Q: What are the two sequences?

A: The target is a type II toxin-antitoxin system HicB family antitoxin from the Patescibacteria group, possibly just one domain of it: MPRQRIQFNLPVSILKEGKVFVAYSPAIDISTVGETFEEVQQRFEEAANIFFEETIEHQTFEEALLELGWQKENKRLVPPIVISNQTKLFSLSHDAPTPHA

The starting binder is a 125-residue nanobody (VHH): EVQLQASGGGFVQPGGSLRLSCAASGYTDLVLVVGWFRQAPGKEREFVSAIETYGGGKTYYADSVKGRFTISRDNSKNTVYLQMNSLRAEDTATYYCAPSDVPSRFFFPGYFDYWGQGTQVTVSS

Computed backbone of the complex, before any changes:
């Protein structure tokens, strides 16, 4: 028989920072870096697998997820729900020295 | 190949202090976290402290060492330090430092690579 399978959908954002790619999931608060889009995704999957394997093996799975904001619903753990992704304008005011001409 | 070498261990009486060093040979800017772990005989390797090598250098501590241990880094020497104060018998272990490219609040050993020989810290009671 195959082992019991545990499946989760994780929100993951991938950003390009200069020449590297960064993957981040707020659901488990883990980031990875890669030189290509493909590599960063593979590294993120590896890091996420380690998170779940370690927390299951040490019987801290539920505690860790609850700390990360997951909720129990009908005996299942549900990750934090992404409600919105937005770009917001922020303006700052401060006294700046007058440039010397 | 990056090699991290932990040093500065020794014998100390309870309540004493030691400062450990983690120096990199060929250290690169791609190391994002340097972590300290320790292992007593017959026990699993456990997390002690970590520091991010980017941004403001955020620090992390295991609950068992908070308030007693301080991690810091010196970028000019590519070296991370662990200042250990108020040492106790339970701090006796081999201490290891290791790099990671997985910034996380979870410091699982699987996120760290290139483990060195470690340095022995013995707190005699």
């Amino acid at each position: 028989m195959p082992r019991q399978r545990i499946q989760f959908n994780l929100p993951v954002s991938i950003l390009k920072e200069g020449k590297v790619f960064v993957a981040y999931s707020p659901a488990i608060d883990i980031s990875t870096v890669g030189e290509t889009f493909e590599e960063v995704q593979q590294r993120f999957e590896e890091a996420a697998n380690i998170f779940f394997e370690e927390t299951i093996e040490h019987q801290t799975f539920e505690e860790a997820l609850l700390e990360l904001g997951w909720q129990k619903e009908n005996k299942r753990l549900v990750p934090p729900i992404v409600i919105s992704n937005q770009t917001k304008l922020f303006s700052l005011s401060h006294d700046a020295p007058t440039p010397h001409a | 190949e990056v090699q991290l070498q932990a040093s500065g261990g020794g014998f100390v009486q309870p309540g004493g202090s030691l400062r450990l060093s983690c120096a990199a040979s060929g250290y690169t800017d791609l190391v994002l976290v340097v972590g300290w772990f320790r292992q007593a005989p017959g026990k699993e390797r456990e997390f002690v402290s970590a520091i991010e090598t980017y941004g403001g250098g955020k620090t992390y501590y295991a609950d068992s060492v908070k308030g007693r241990f301080t991690i810091s880094r010196d970028n000019s020497k590519n070296t991370v330090y662990l200042q250990m104060n108020s040492l106790r018998a339970e701090d006796t272990a081999t201490y290891y430092c290791a790099p990671s490219d997985v910034p996380s609040r979870f410091f699982f050993p699987g996120y760290f690579d290139y483990w060195g020989q470690g340095t022995q810290v013995t707190v005699s009671s």

Numbering runs sequentially along each chain, with no antibody scheme. All structures and binding outcomes here come from computation, not from measurement.

Q: Where is the site?

A: It spans target strand residues V20 and D29 to G34, loop residue E35, and helical residues R43, A47, I50, F51, E53, E54, T55, H58, A64, E67 and L68. The starting binder has no reliable placement on the target. Each mutant is built from and compared with the reference, the best design so far.

Q: What does F108I do in the binder's CDR3?

A: It is predicted to be harmful. An aromatic ring becomes a branched aliphatic side chain, but neither version docks convincingly, so contacts cannot explain the loss.

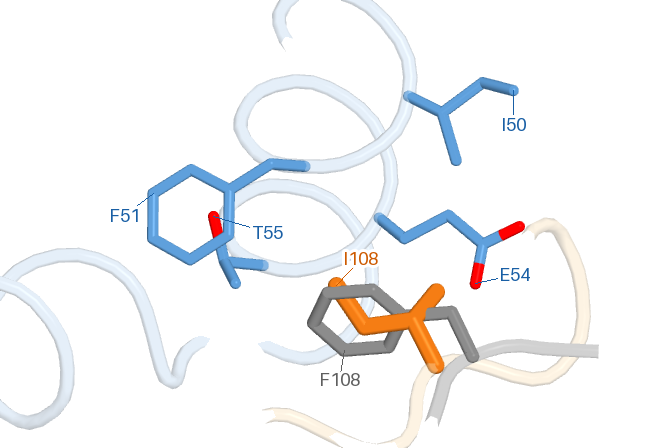
F108I near target I50, F51, E54 and T55, with the old side chain gray, the new one orange and target residues blue. Throughout, dashed lines are the polar contacts of just the one model drawn; the text follows the consensus of the predictions, so the two can differ.

Q: And F106R+F108L, both in CDR3?

A: This mutant is less likely to bind, by the model. It removes two rings and adds a positive charge. Its placement stays uncertain, and the two effects cannot be separated.

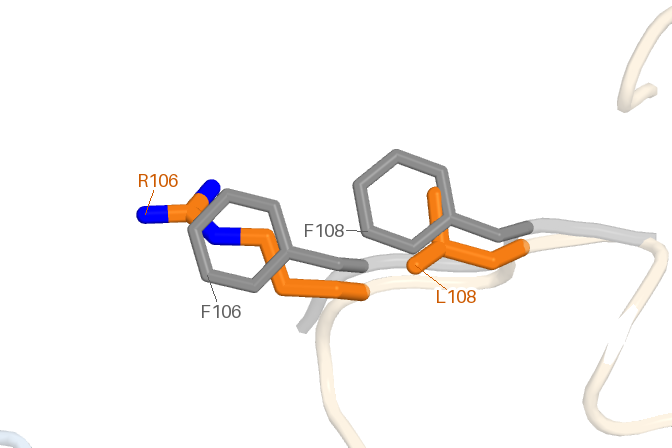
F106R+F108L, with the old binder laid onto the new pose and no target residue near enough to draw.

Q: What about V102G+F106L in the same loop?

A: The pair is predicted to be deleterious. Both substitutions reduce hydrophobic bulk, and glycine adds flexibility, but there are no trustworthy contacts to interpret.

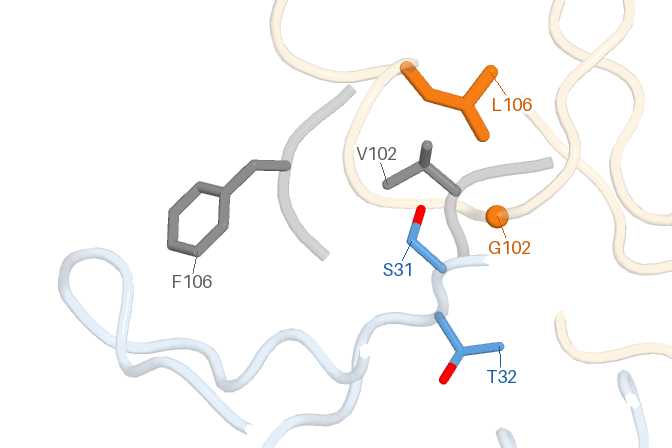
V102G+F106L near target S31 and T32, with the old binder laid onto the new pose.

Q: How does R105K fare?

A: It is expected to be a weaker binder. Lysine keeps this CDR3 position positive while offering fewer hydrogen-bond donors. With the pose unresolved, the cause remains open.

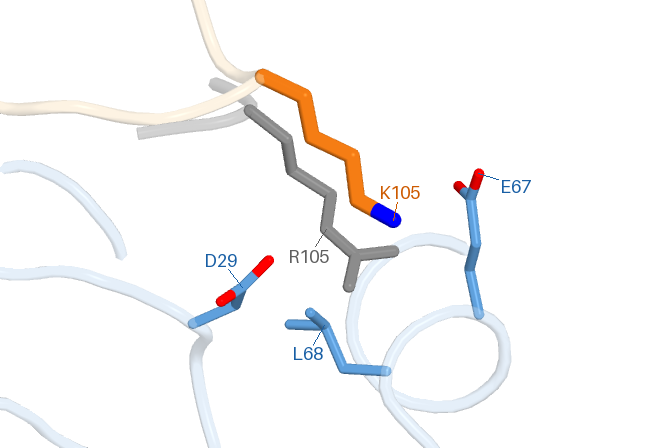
R105K near target D29, E67 and L68.

Q: And Y111A?

A: That is predicted to be harmful. A large CDR3 ring shrinks to a methyl group, and the binder still has no dependable position from which to read a reason.

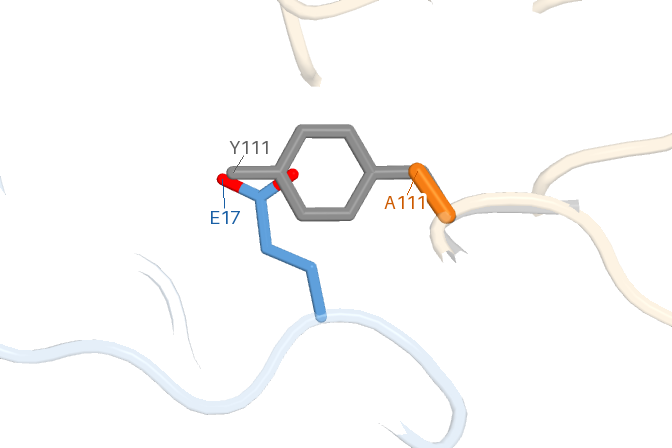
Y111A near target E17, with the old binder laid onto the new pose.

Q: What happens with G110R?

A: It is predicted to be beneficial and becomes the reference. The glycine version has no settled pose, whereas binder R110, in CDR3, lies against target I50 and E54 and forms salt bridges with E53 and E54. Arginine plausibly suits this helix because its long stem can cover hydrophobic surface while its charged tip reaches both glutamates.

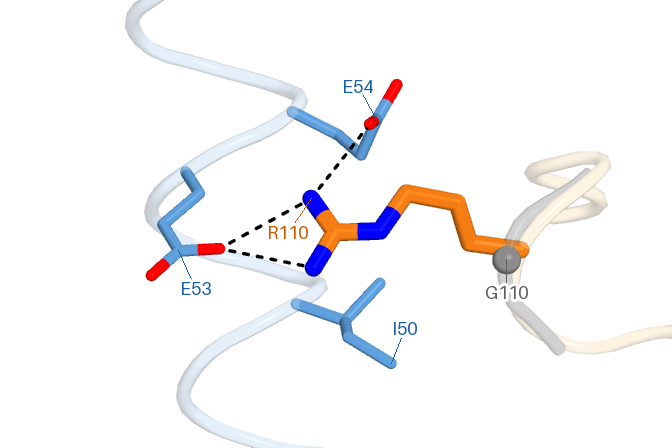
G110R with target I50, E53 and E54.

Q: With R110 in place, what does F106I do?

A: The mutant is far less likely to bind, by the model. Binder F106 rests on target F51 and L68, and with isoleucine the pose becomes unreliable. Hydrophobicity alone seems insufficient; the patch may need the reach and flat face of a ring.

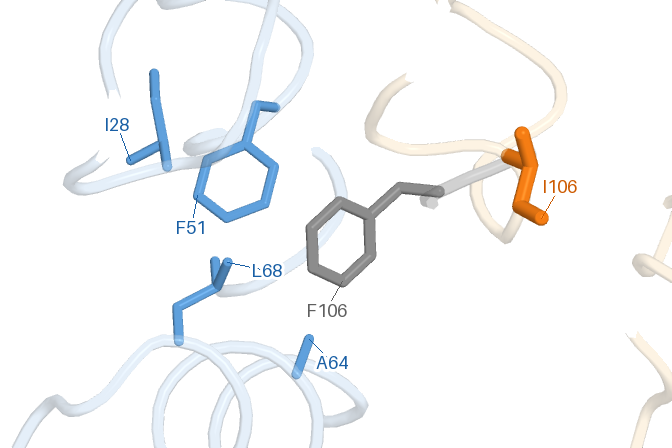
F106I with target I28, F51, A64 and L68.

Q: What about R110N+Y111L?

A: Together they are predicted to be strongly deleterious. In the reference, R110 holds the two glutamates, while binder Y111 touches target I30, A47 and I50 and hydrogen-bonds to the A47 backbone. The mutant gives up both the charge and the ring and no longer docks convincingly. Either loss could be responsible.

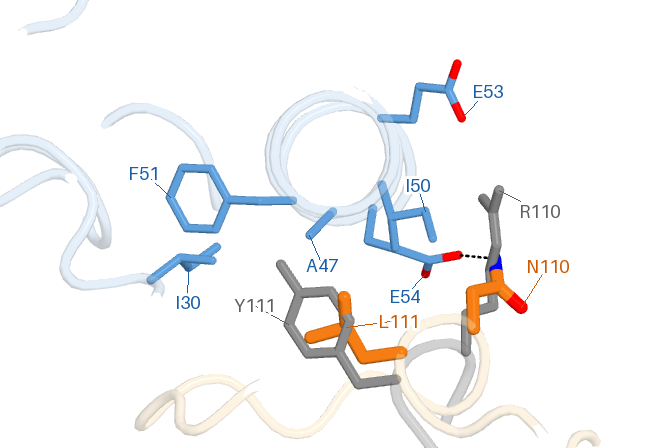
R110N+Y111L with target I30, A47, I50, F51, E53 and E54.

Q: And D101V+R110W?

A: This is expected to be a much weaker binder. Binder D101, in CDR3, forms a salt bridge with target R43, and R110 bridges to E53 and E54. Neither replacement can pair with a charge, and the pose becomes uncertain. The damage cannot be assigned to one substitution.

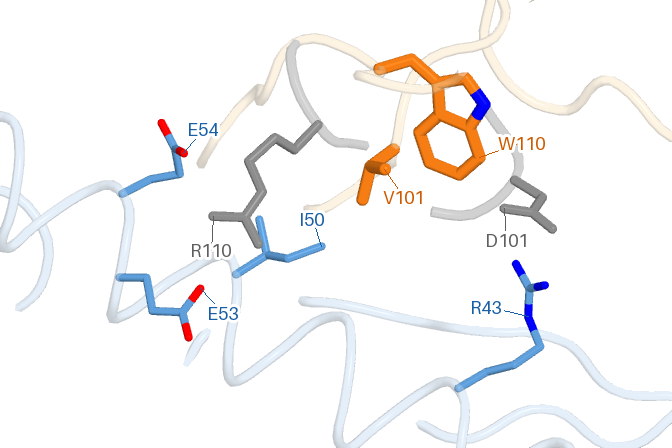
D101V+R110W with target R43, I50, E53 and E54, the mutant laid onto the earlier design's pose.

Q: What does Y111V do?

A: It is predicted to be very harmful, and the binder loses its defined placement. Valine is probably too short to cover target I30, A47 and I50 as tyrosine does, and it has no hydroxyl to offer the A47 backbone.

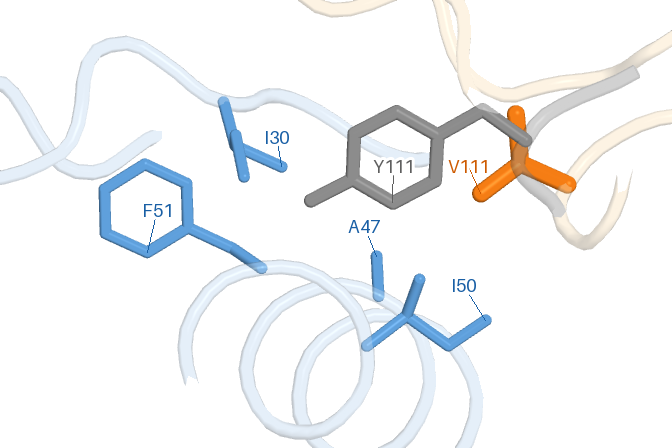
Y111V with target I30, A47, I50 and F51.

Q: How about L32Y+R110L?

A: The model makes this mutant less likely to bind. Binder L32, in CDR1, only grazes target V33, and tyrosine adds bulk there. Leucine at 110 cannot form arginine's salt bridges. No reliable pose remains, which fits a need for R110, though L32Y may contribute.

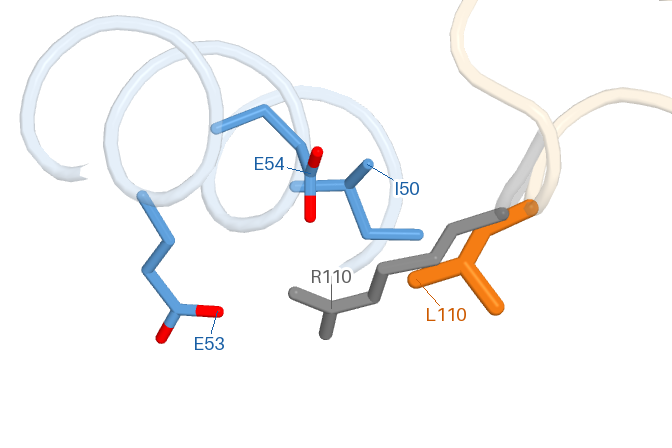
R110L with target I50, E53 and E54.

Q: And Y111F?

A: It is predicted to be harmless, with no clear gain, so the reference stays. Phenylalanine keeps the contacts with target I30, A47 and I50 and drops the hydrogen bond to A47. Set beside the valine result, this suggests that the ring matters and the hydroxyl is dispensable.

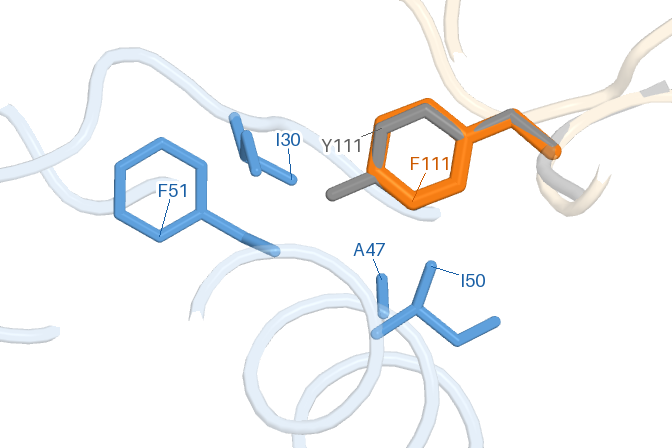
Y111F with target I30, A47, I50 and F51.

Q: What comes of D101N+P103V in CDR3?

A: The mutant is expected to be a much stronger binder, and it becomes the reference, carrying R110 forward. Position 101 exchanges its salt bridge with target R43 for a hydrogen bond from its backbone to target T32. V103 retains proline's backbone-to-backbone hydrogen bond with target S31, though not its packing there. Elsewhere, binder L30 in CDR1 gains contact with target G34 and E35, while Y111 loses I30.

Valine suits extended backbones and, unlike proline, has a backbone NH, so the loop may lie more comfortably along the target strand. That is an inference, and neither substitution can be credited alone.

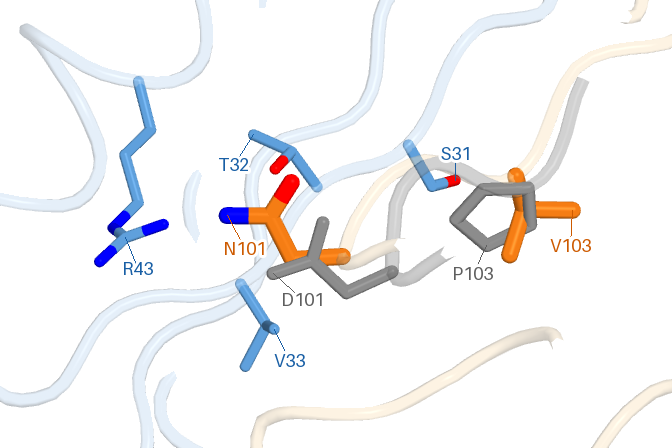
D101N+P103V with target S31, T32, V33 and R43.

Q: What about D29G+F106P in the binder?

A: The combination is predicted to be deleterious. Binder D29, in CDR1, only brushes target V20 and V33, and glycine makes no lasting contact. F106 lies against target F51, A64 and L68, whereas proline just skims F51. Binder R105 also loses its packing with target D29 and L68, although binder S104 gains target I30 and F108 gains T55. Losing the ring is a plausible cause, as with F106I, but it is not isolated here.

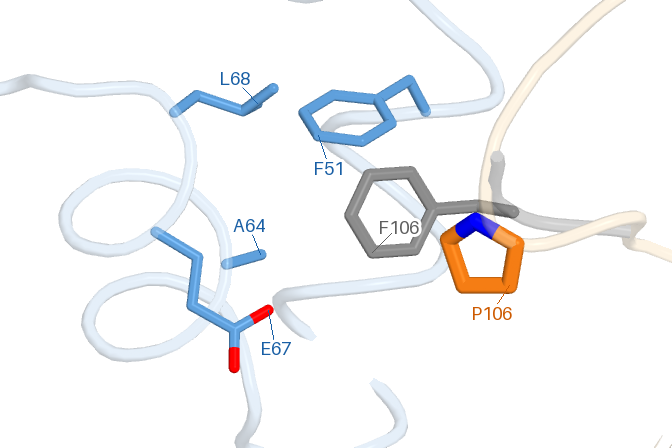
F106P with target F51, A64, E67 and L68.

Q: And N101T?

A: It is predicted to be neutral, and N101 stays. Threonine preserves the backbone hydrogen bond to target T32 and adds a hydrogen bond to R43. The extra bond brings no evident benefit, which suggests that either small, uncharged polar residue serves.

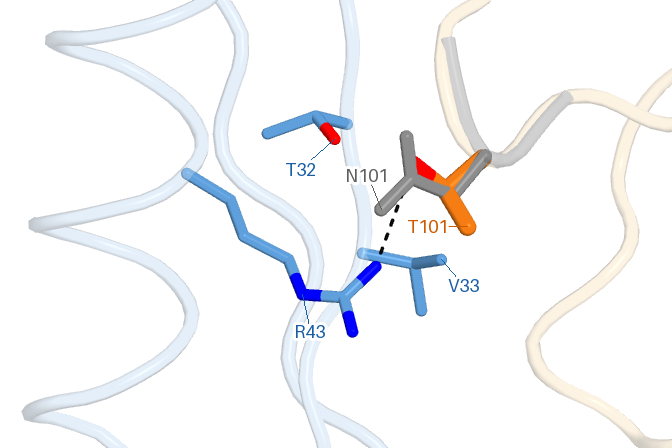
N101T with target T32, V33 and R43.

Q: What does D113S do?

A: It is predicted to be harmless and is not carried forward. Neither aspartate nor serine at this CDR3 position makes steady contact with the target, which fits the lack of change.

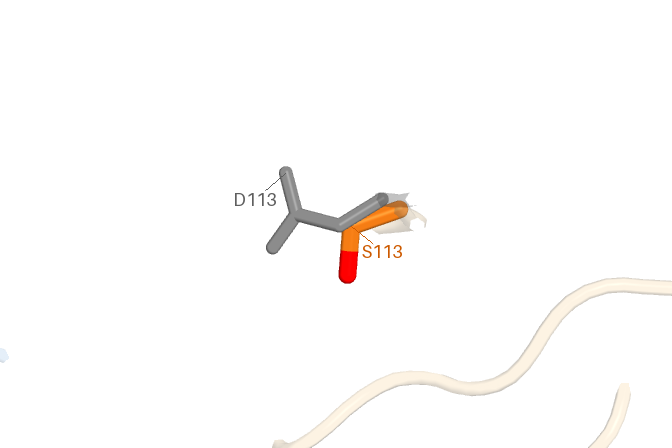
D113S, with no target residue near enough to draw.

Q: And Y111D?

A: This mutant is expected to be a weaker binder. Tyrosine's packing with target A47 and I50 and its hydrogen bond to A47 disappear. D111 instead hydrogen-bonds through its backbone to target R43, and binder S104 gains contact with target I30. A short, charged side chain probably leaves the hydrophobic patch poorly covered.

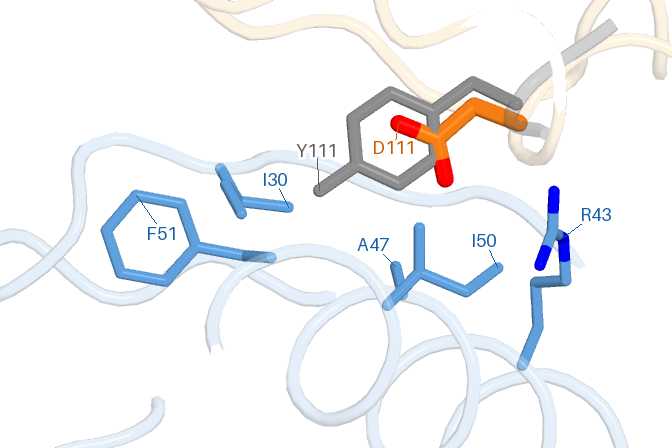
Y111D with target I30, R43, A47, I50 and F51.

Q: Which design is best overall?

A: The one carrying D101N+P103V+G110R. It is far more likely to bind than the start, by the model, although its interface is predicted with only moderate confidence. Its sequence is: EVQLQASGGGFVQPGGSLRLSCAASGYTDLVLVVGWFRQAPGKEREFVSAIETYGGGKTYYADSVKGRFTISRDNSKNTVYLQMNSLRAEDTATYYCAPSNVVSRFFFPRYFDYWGQGTQVTVSS

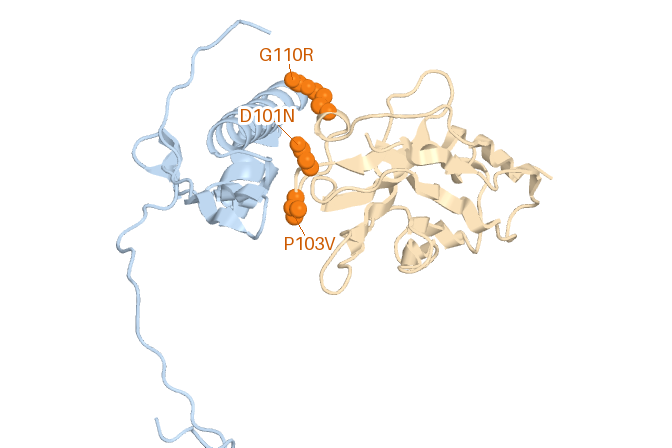
The whole final complex, with the target pale blue, the binder pale orange and side chains that differ from the start as orange spheres.

Q: What does this target want from a binder?

A: The predictions favor an interface carried mainly by CDR3. Arginine at binder position 110 meets target E53 and E54 while covering I50. Phenylalanine at 106 covers target F51, A64 and L68, and a ring at 111, tyrosine or phenylalanine, covers A47 and I50. Along the target strand, they favor backbone hydrogen bonds to T32 and S31, with asparagine or threonine at 101 together with valine at 103.

Supporting contacts are less well tested. Binder R105 forms a salt bridge with target D29 and touches L68, F108 rests on F51 and E54, and V102 meets A47. In CDR1, L30 lies along target V33 to E35, and L32 touches V33.

The predictions argue against replacing the rings at 106 and 111 with smaller aliphatic or charged side chains, and call for caution at 105 and 108. Every mutant that removes R110 also fares worse, though each carries a second substitution. Extra polar contacts do not guarantee a predicted gain: the salt bridge to target R43 can be given up, and an added hydrogen bond there makes no clear difference.